# Interface changes in a minibinder against a FeoA-like protein

The target was a bacterial ferrous iron transporter FeoA-like domain-containing protein.

Target sequence: MDLSKVKVGKTVIIKKINLKGTLKRKFMDMGILEGEMVTLEKIAPMGDPLEVTIKNYKLSLRKNEASLIEVEEVQ

Starting binder: MALFVFVEGDIVNVIIDDNGKYTTYKIPLKELEGKEVVIPTDVKAEGEPVKYFDEKHEIDVFAQLDKNGKLKVYYKKV

Here is the predicted structure of the unmutated complex.
């Protein structure tokens, strides 16, 4: 499943980053890496953007960016 | 309370969600060149900045509410 489909309040593990080029590199520099945990904190009123926590800081992501980040639920 | 930041075109959008009460601030990027914009709000919260990366302009945009109800918005070139 992708990060844009995570239920608010859930923590998930990043499995694959389908972004390309400069955006992929920048997201990786910001801590969006395979094996890292991310928490979906809130979703804006129209479903875009999303607020997430990664590495103890808050990041806003557009829905189309989040949809390209594959995640796995924490069991 | 949640704080969202993103850029569409040349406009920074900041959304404050105060328990379902939403306020949107729109700030032209030109107004942020070389300075921080400070907007008074009626929401008093102390928190970490929220970051958004805007690929078009290659900038990191930050928004933060402080305990005095000031919304601070700025960006840094990447």
């Amino acid at each position: 499943m992708d990060l844009s489909k995570v239920k608010v309040g859930k923590t998930v593990i990043i499995k694959k980053i389908n972004l390309k080029g400069t955006l992929k590199r920048k997201f990786m520099d910001m801590g969006i890496l395979e094996g890292e945990m991310v928490t979906l904190e809130k979703i804006a009123p129209m479903g875009d953007p999303l607020e997430v926590t990664i590495k103890n800081y808050k990041l806003s992501l557009r829905k189309n960016e989040a949809s390209l980040i594959e995640v796995e639920e924490v069991q | 309370m949640a704080l969202f930041v993103f850029v569409e075109g040349d406009i920074v959008n900041v959304i404050i969600d105060d328990n379902g009460k939403y306020t949107t601030y729109k700030i032209p990027l030109k107004e942020l060149e070389g300075k921080e914009v400070v907007i008074p709000t009626d929401v008093k919260a102390e928190g970490e900045p929220v970051k958004y990366f805007d690929e078009k302009h290659e900038i990191d945009v930050f928004a933060q509410l402080d305990k005095n109800g000031k919304l601070k918005v700025y960006y840094k070139k990447v």

Every structure and effect reported here rests on computational prediction rather than measurement.

## Strands facing target S60 and P45

The first trial changed V to S at binder position 50, and the result was a decline in predicted binding. In the parent, meaning the best design so far, this strand 5 valine lay against target K58, L59 and S60. Serine traded that packing for a hydrogen bond to S60, while binder D17 gained a salt bridge to target K42. The polar contacts apparently did not make up for the lost nonpolar surface, and the change was dropped.

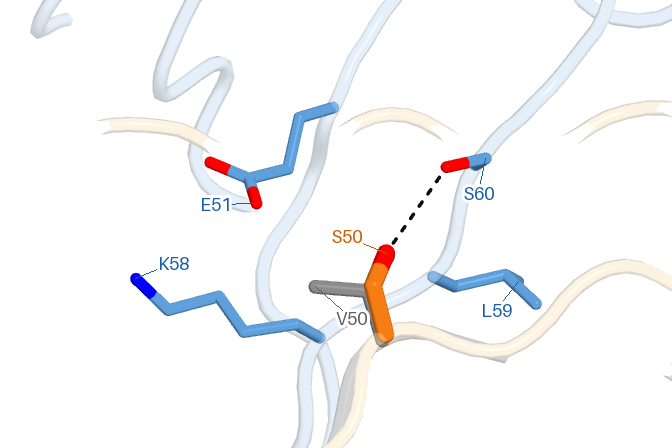
V to S at position 50, with the old side chain in gray, the new one in orange and target E51, K58, L59 and S60 in blue. Only one of the repeated predictions is pictured each time, with dashes for its possible hydrogen bonds; the description keeps to bonds found in a majority of the models.

The variant with V to H at position 5 was predicted to bind the target more weakly. V5, in strand 1, had made a backbone hydrogen bond to target S60, and histidine also bonded to that serine. Binder M1 gained a backbone hydrogen bond to target K42, but binder F4 lost contact with target L50. The larger side chain may have shifted the strand, and valine was retained.

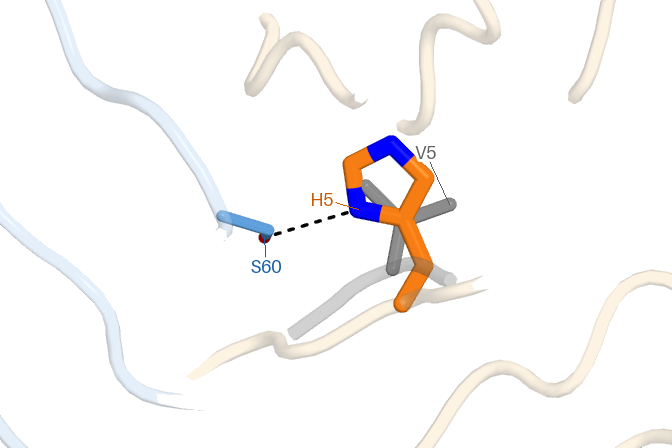
V to H at position 5, shown with target S60.

Changing Y to I at position 22 left the predicted affinity about the same. Both side chains rested on target P45 from strand 3, suggesting that this contact did not require an aromatic ring. Binder V50 lost its contact with target L59, and the parent was kept.

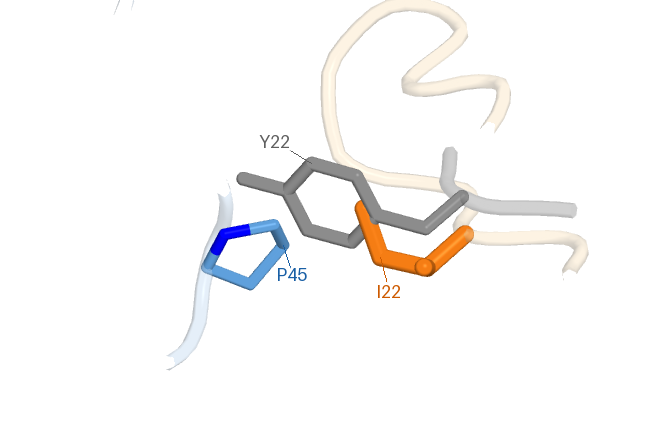
Y to I at position 22, shown with target P45.

Relative to the parent, F to T at position 4 was predicted to bind far worse. The phenylalanine had reached from strand 1 across target K42, I43, A44, P49, L50 and E51. With threonine, the binder could not be placed reliably on the target. A small polar side chain probably could not cover this broad patch, and F4 stayed.

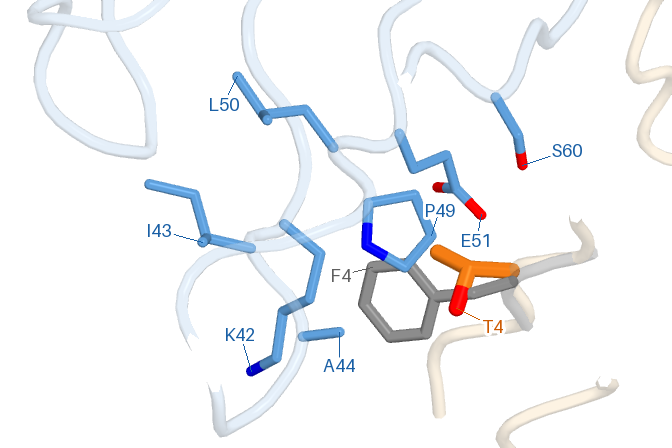
F to T at position 4, shown with target K42, I43, A44, P49, L50, E51 and S60.

## The target helix and the charged flanks

The next trial combined E to W at position 8 with E to W at position 55, which appeared to hurt predicted binding severely. Binder E8 had formed a salt bridge with target R62, whereas the loop residue E55 only grazed target T22 and L23. The variant had no dependable binding orientation and was discarded. Either bulky ring, or the two together, could have been responsible.

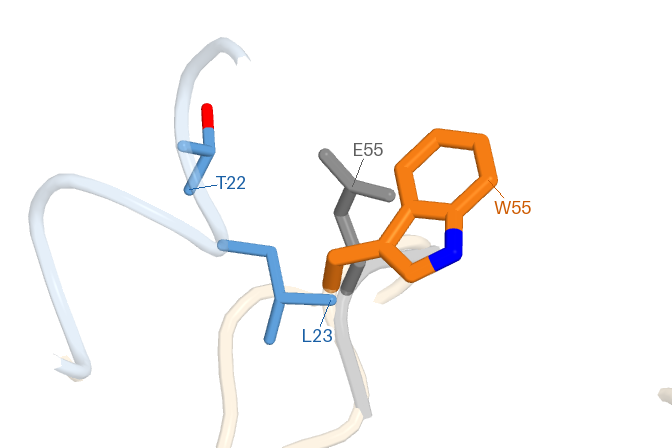
E to W at position 55, shown with target T22 and L23.

Changing F to Y at position 53 produced no real shift in predicted binding. Both rings lay against L23, K26 and M30 on the target helix. The added hydroxyl seemed to be tolerated without contributing, and the parent kept phenylalanine.

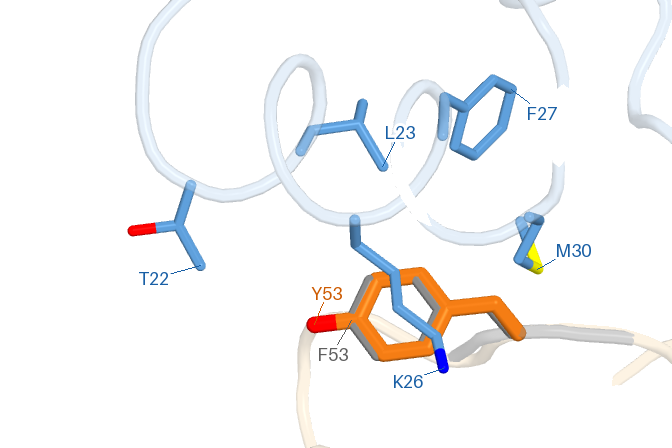
F to Y at position 53, shown with target T22, L23, K26, F27 and M30.

Overall, the variant with A to N at position 2 was predicted to bind much like the parent. Alanine had touched only target K42, while asparagine also contacted target E51 and hydrogen bonded to it. Binder D17 gained a salt bridge to K42 as well. These polar contacts may only have repaid the cost of displacing water, and the change was not adopted.

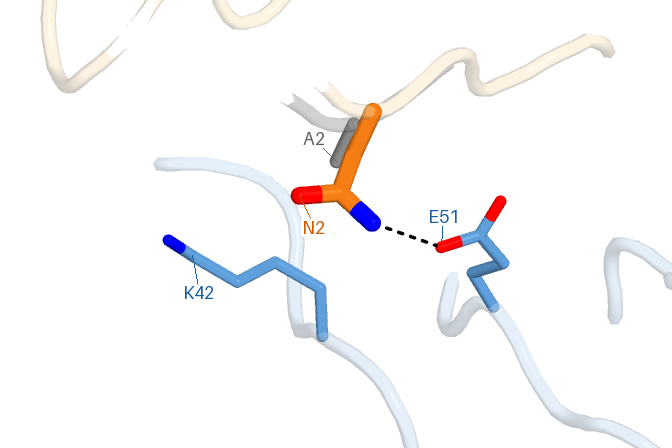
A to N at position 2, shown with target K42 and E51.

Changing A to Y at position 2 raised the predicted affinity. Tyrosine lay against target E41 as well as K42, and the neighboring binder residue L3 gained a backbone hydrogen bond to target E51. An aromatic ring can cover the nonpolar stems of charged side chains, which may explain why it helped where asparagine had not. This variant became the parent.

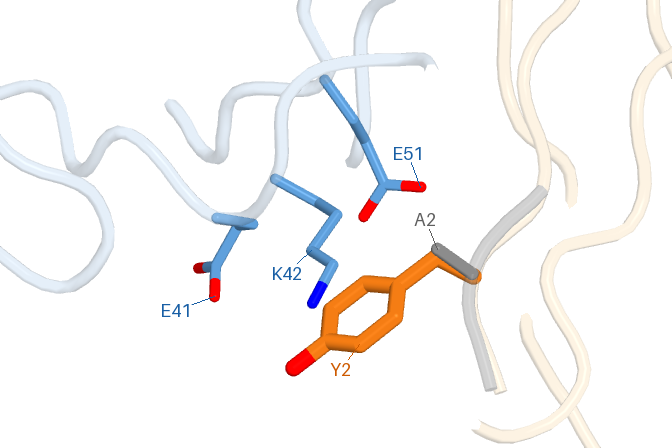
A to Y at position 2, shown with target E41, K42 and E51.

Against the new parent, E to D at position 8 was predicted to bind about equally well. The shorter aspartate lost the salt bridge to target R62 and found no lasting contact in its place. The bridge therefore appeared dispensable, at least while the position remained small and acidic. The parent kept E8.

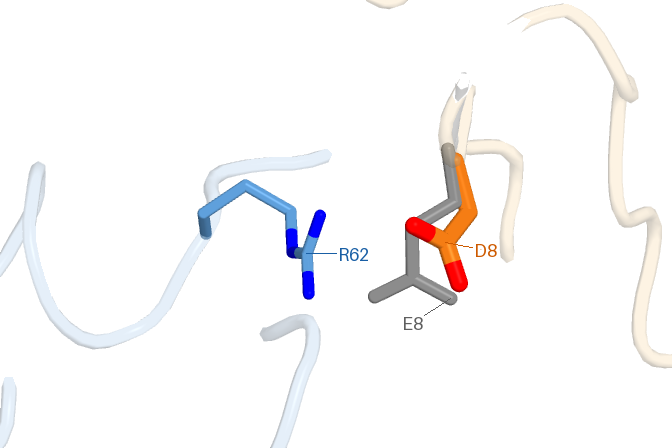
E to D at position 8, shown with target R62.

## The paired strands and the adjoining patch

Changing K to I at position 51 appeared to help predicted binding. Both residues paired with target K58 and S60 through backbone hydrogen bonds and leaned on target L59, but lysine had also placed a positive charge near target K26. With isoleucine, binder F53 additionally reached target F27 and L59, while binder V78 lost contact with K26. Relief of charge repulsion and the preference of isoleucine for strands were both plausible causes. The change was carried forward alongside Y2.

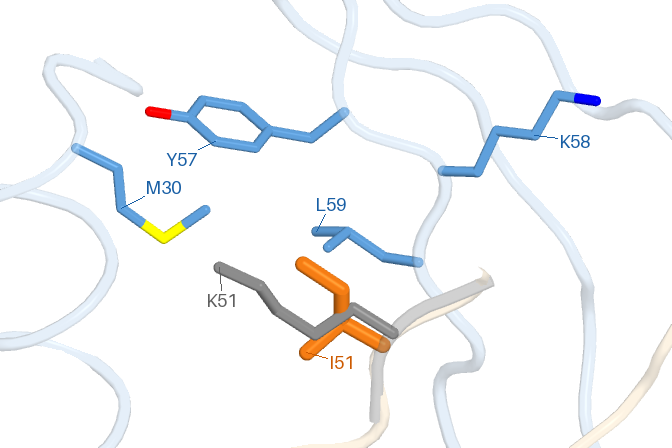
K to I at position 51, shown with target M30, Y57, K58 and L59.

Combining V to Y at position 5 with Y to Q at position 52 brought a large decline in predicted binding. In the parent, the V5 backbone bonded to target S60, and the Y52 ring lay on target S60 and R62. The variant yielded no trustworthy arrangement of the complex and was set aside. Crowding at position 5 would fit the earlier histidine result, but loss of the ring at position 52 could equally have mattered.

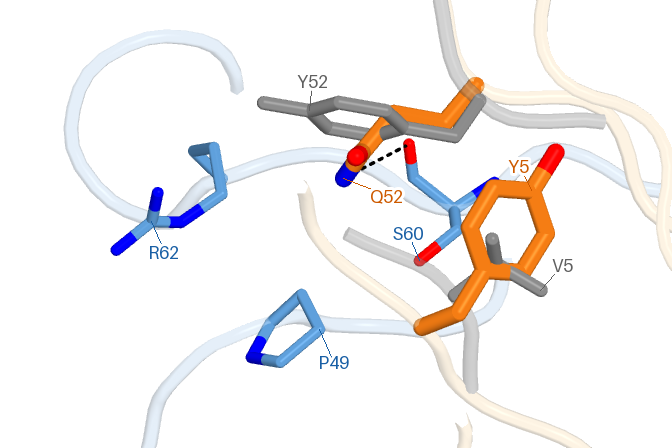
Y to Q at position 52 and V to Y at position 5, shown with target P49, S60 and R62.

The variant with V to P at position 5 and D to E at position 17 was predicted to bind more strongly. Proline kept the backbone hydrogen bond to target S60 and also nestled against that residue. In strand 2, the longer glutamate settled against target K42, which aspartate had only brushed, and binder V50 gained contact with target E51. A closer fit at either site could have explained the gain, since neither change was tested alone. Both entered the parent.

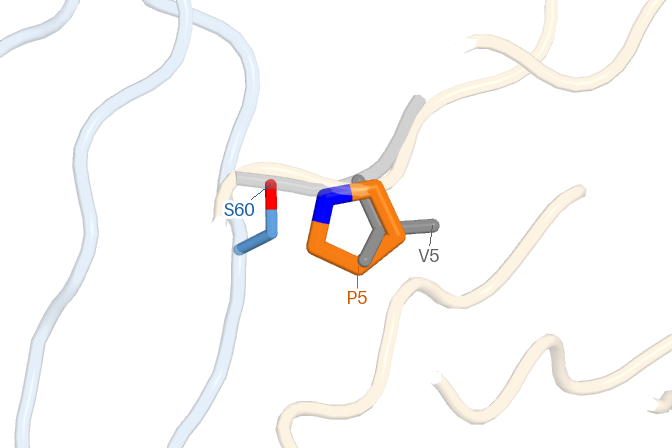
V to P at position 5, shown with target S60.

Changing F to L at position 4 roughly preserved the predicted affinity. Leucine held on to target P49, L50 and E51 but no longer reached K42, I43 or A44. Taken with the threonine result, this suggested that a sizable hydrophobic group over P49 to E51 mattered more than the full reach of the ring. F4 remained in the parent.

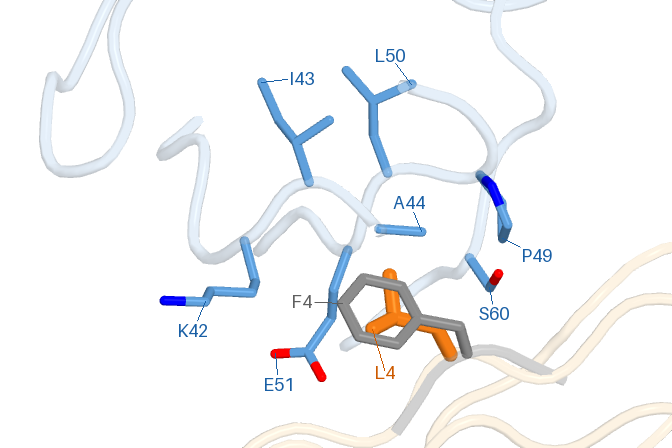
F to L at position 4, shown with target K42, I43, A44, P49, L50, E51 and S60.

Compared with the parent, Y to F at position 52 was predicted to bind about as well. Phenylalanine covered target S60 and R62 just as tyrosine had, so the hydroxyl seemed to add little. Tyrosine was retained.

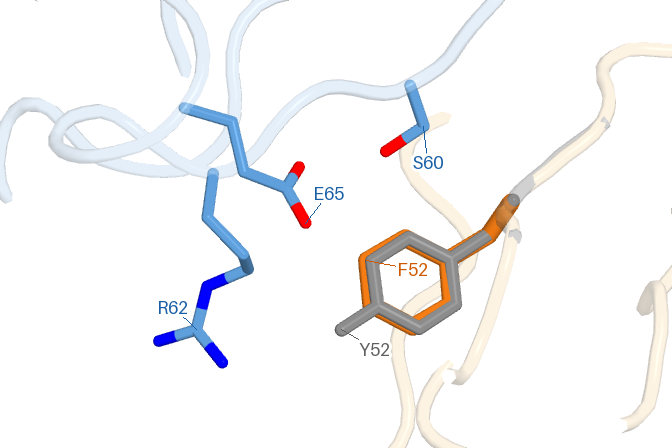
Y to F at position 52, shown with target S60, R62 and E65.

## The rim near target R62, P45 and T22

Together, E to F at position 8 and Y to R at position 22 appeared to hurt predicted binding badly. F8 gave up the salt bridge to target R62 and made no stable contact, while R22 still rested on target P45. Binder F6 lost contact with target R62, and binder I51 with target L59. Binder E17 exchanged its packing on target K42 for a salt bridge, and binder F53 and E55 gained contacts with target T22.

Because aspartate at position 8 had been tolerated, the missing bridge alone was an unlikely explanation. An aromatic residue there, an arginine at position 22, or both may have unsettled the interface. The pair was rejected.

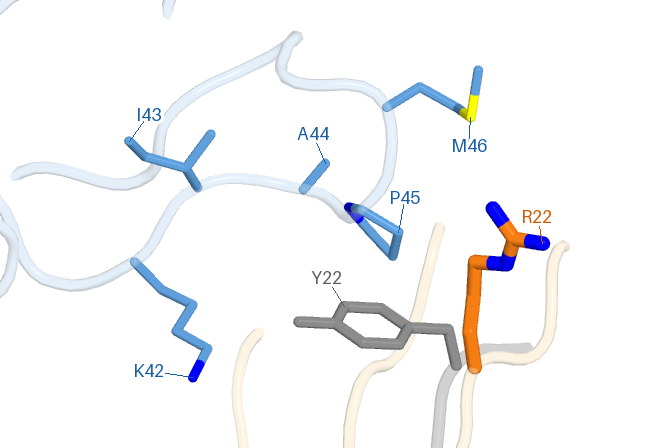
Y to R at position 22, shown with target K42, I43, A44, P45 and M46.

Pairing Y to F at position 52 with E to H at position 55 gave no appreciable shift in predicted binding. F52 again preserved the contacts with target S60 and R62. In this parent, binder E55 touched target T22 and hydrogen bonded to its backbone, whereas histidine made no persistent contact. That loop contact thus seemed to count for little, and the parent was unchanged.

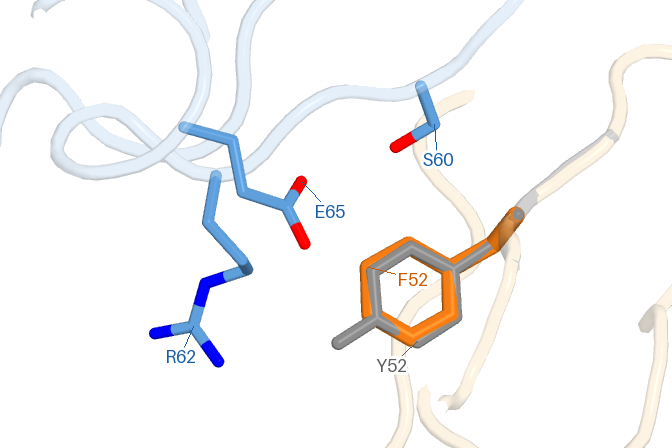
Y to F at position 52, shown with target residues S60, R62 and E65.

## The whole interface

The best design carried A to Y at position 2, V to P at position 5, D to E at position 17 and K to I at position 51. It was predicted to bind far better than the starting binder, and its interface was modelled with confidence.

Final binder: MYLFPFVEGDIVNVIIEDNGKYTTYKIPLKELEGKEVVIPTDVKAEGEPVIYFDEKHEIDVFAQLDKNGKLKVYYKKV

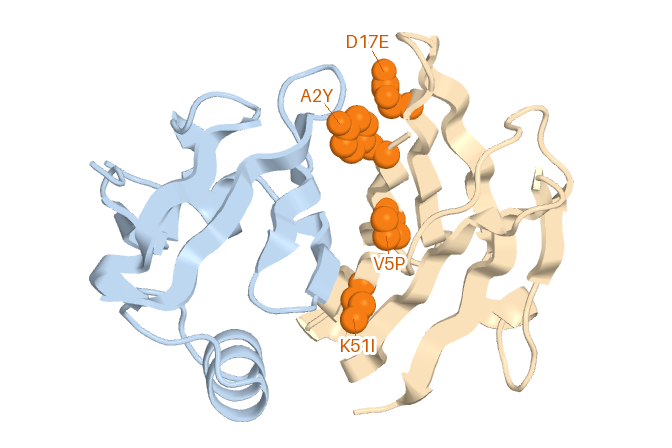
The final complex, with the target in pale blue, the binder in pale orange and the side chains that differ from the start as orange spheres.

The predictions favored a binder strand that paired its backbone with target K58 and S60 and surrounded that pairing with largely nonpolar side chains. This meant valine at binder position 50, isoleucine rather than lysine at 51 near target K26, and aromatic rings at 52 and 53. Either phenylalanine or tyrosine served at those two positions, the first facing target S60 and R62 and the second the target helix.

On strand 1, the predictions favored tyrosine at position 2 over target E41 and K42, and a large hydrophobic residue, phenylalanine or leucine, at position 4 over target P49 to E51. Position 5 appeared to suit a compact residue, with proline doing best when accompanied by glutamate at 17. Position 22 accepted tyrosine or isoleucine against target P45.

The changes to avoid, by these predictions, were small polar residues at positions 4 and 50 and histidine at 5. Aromatic residues at 8, tyrosine at 5, arginine at 22, glutamine at 52 and tryptophan at 55 were also suspect, although each was seen only in a paired change. Side-chain hydrogen bonds and salt bridges at the rim could be gained or lost with little predicted effect, so close packing along the two strands appeared to matter more.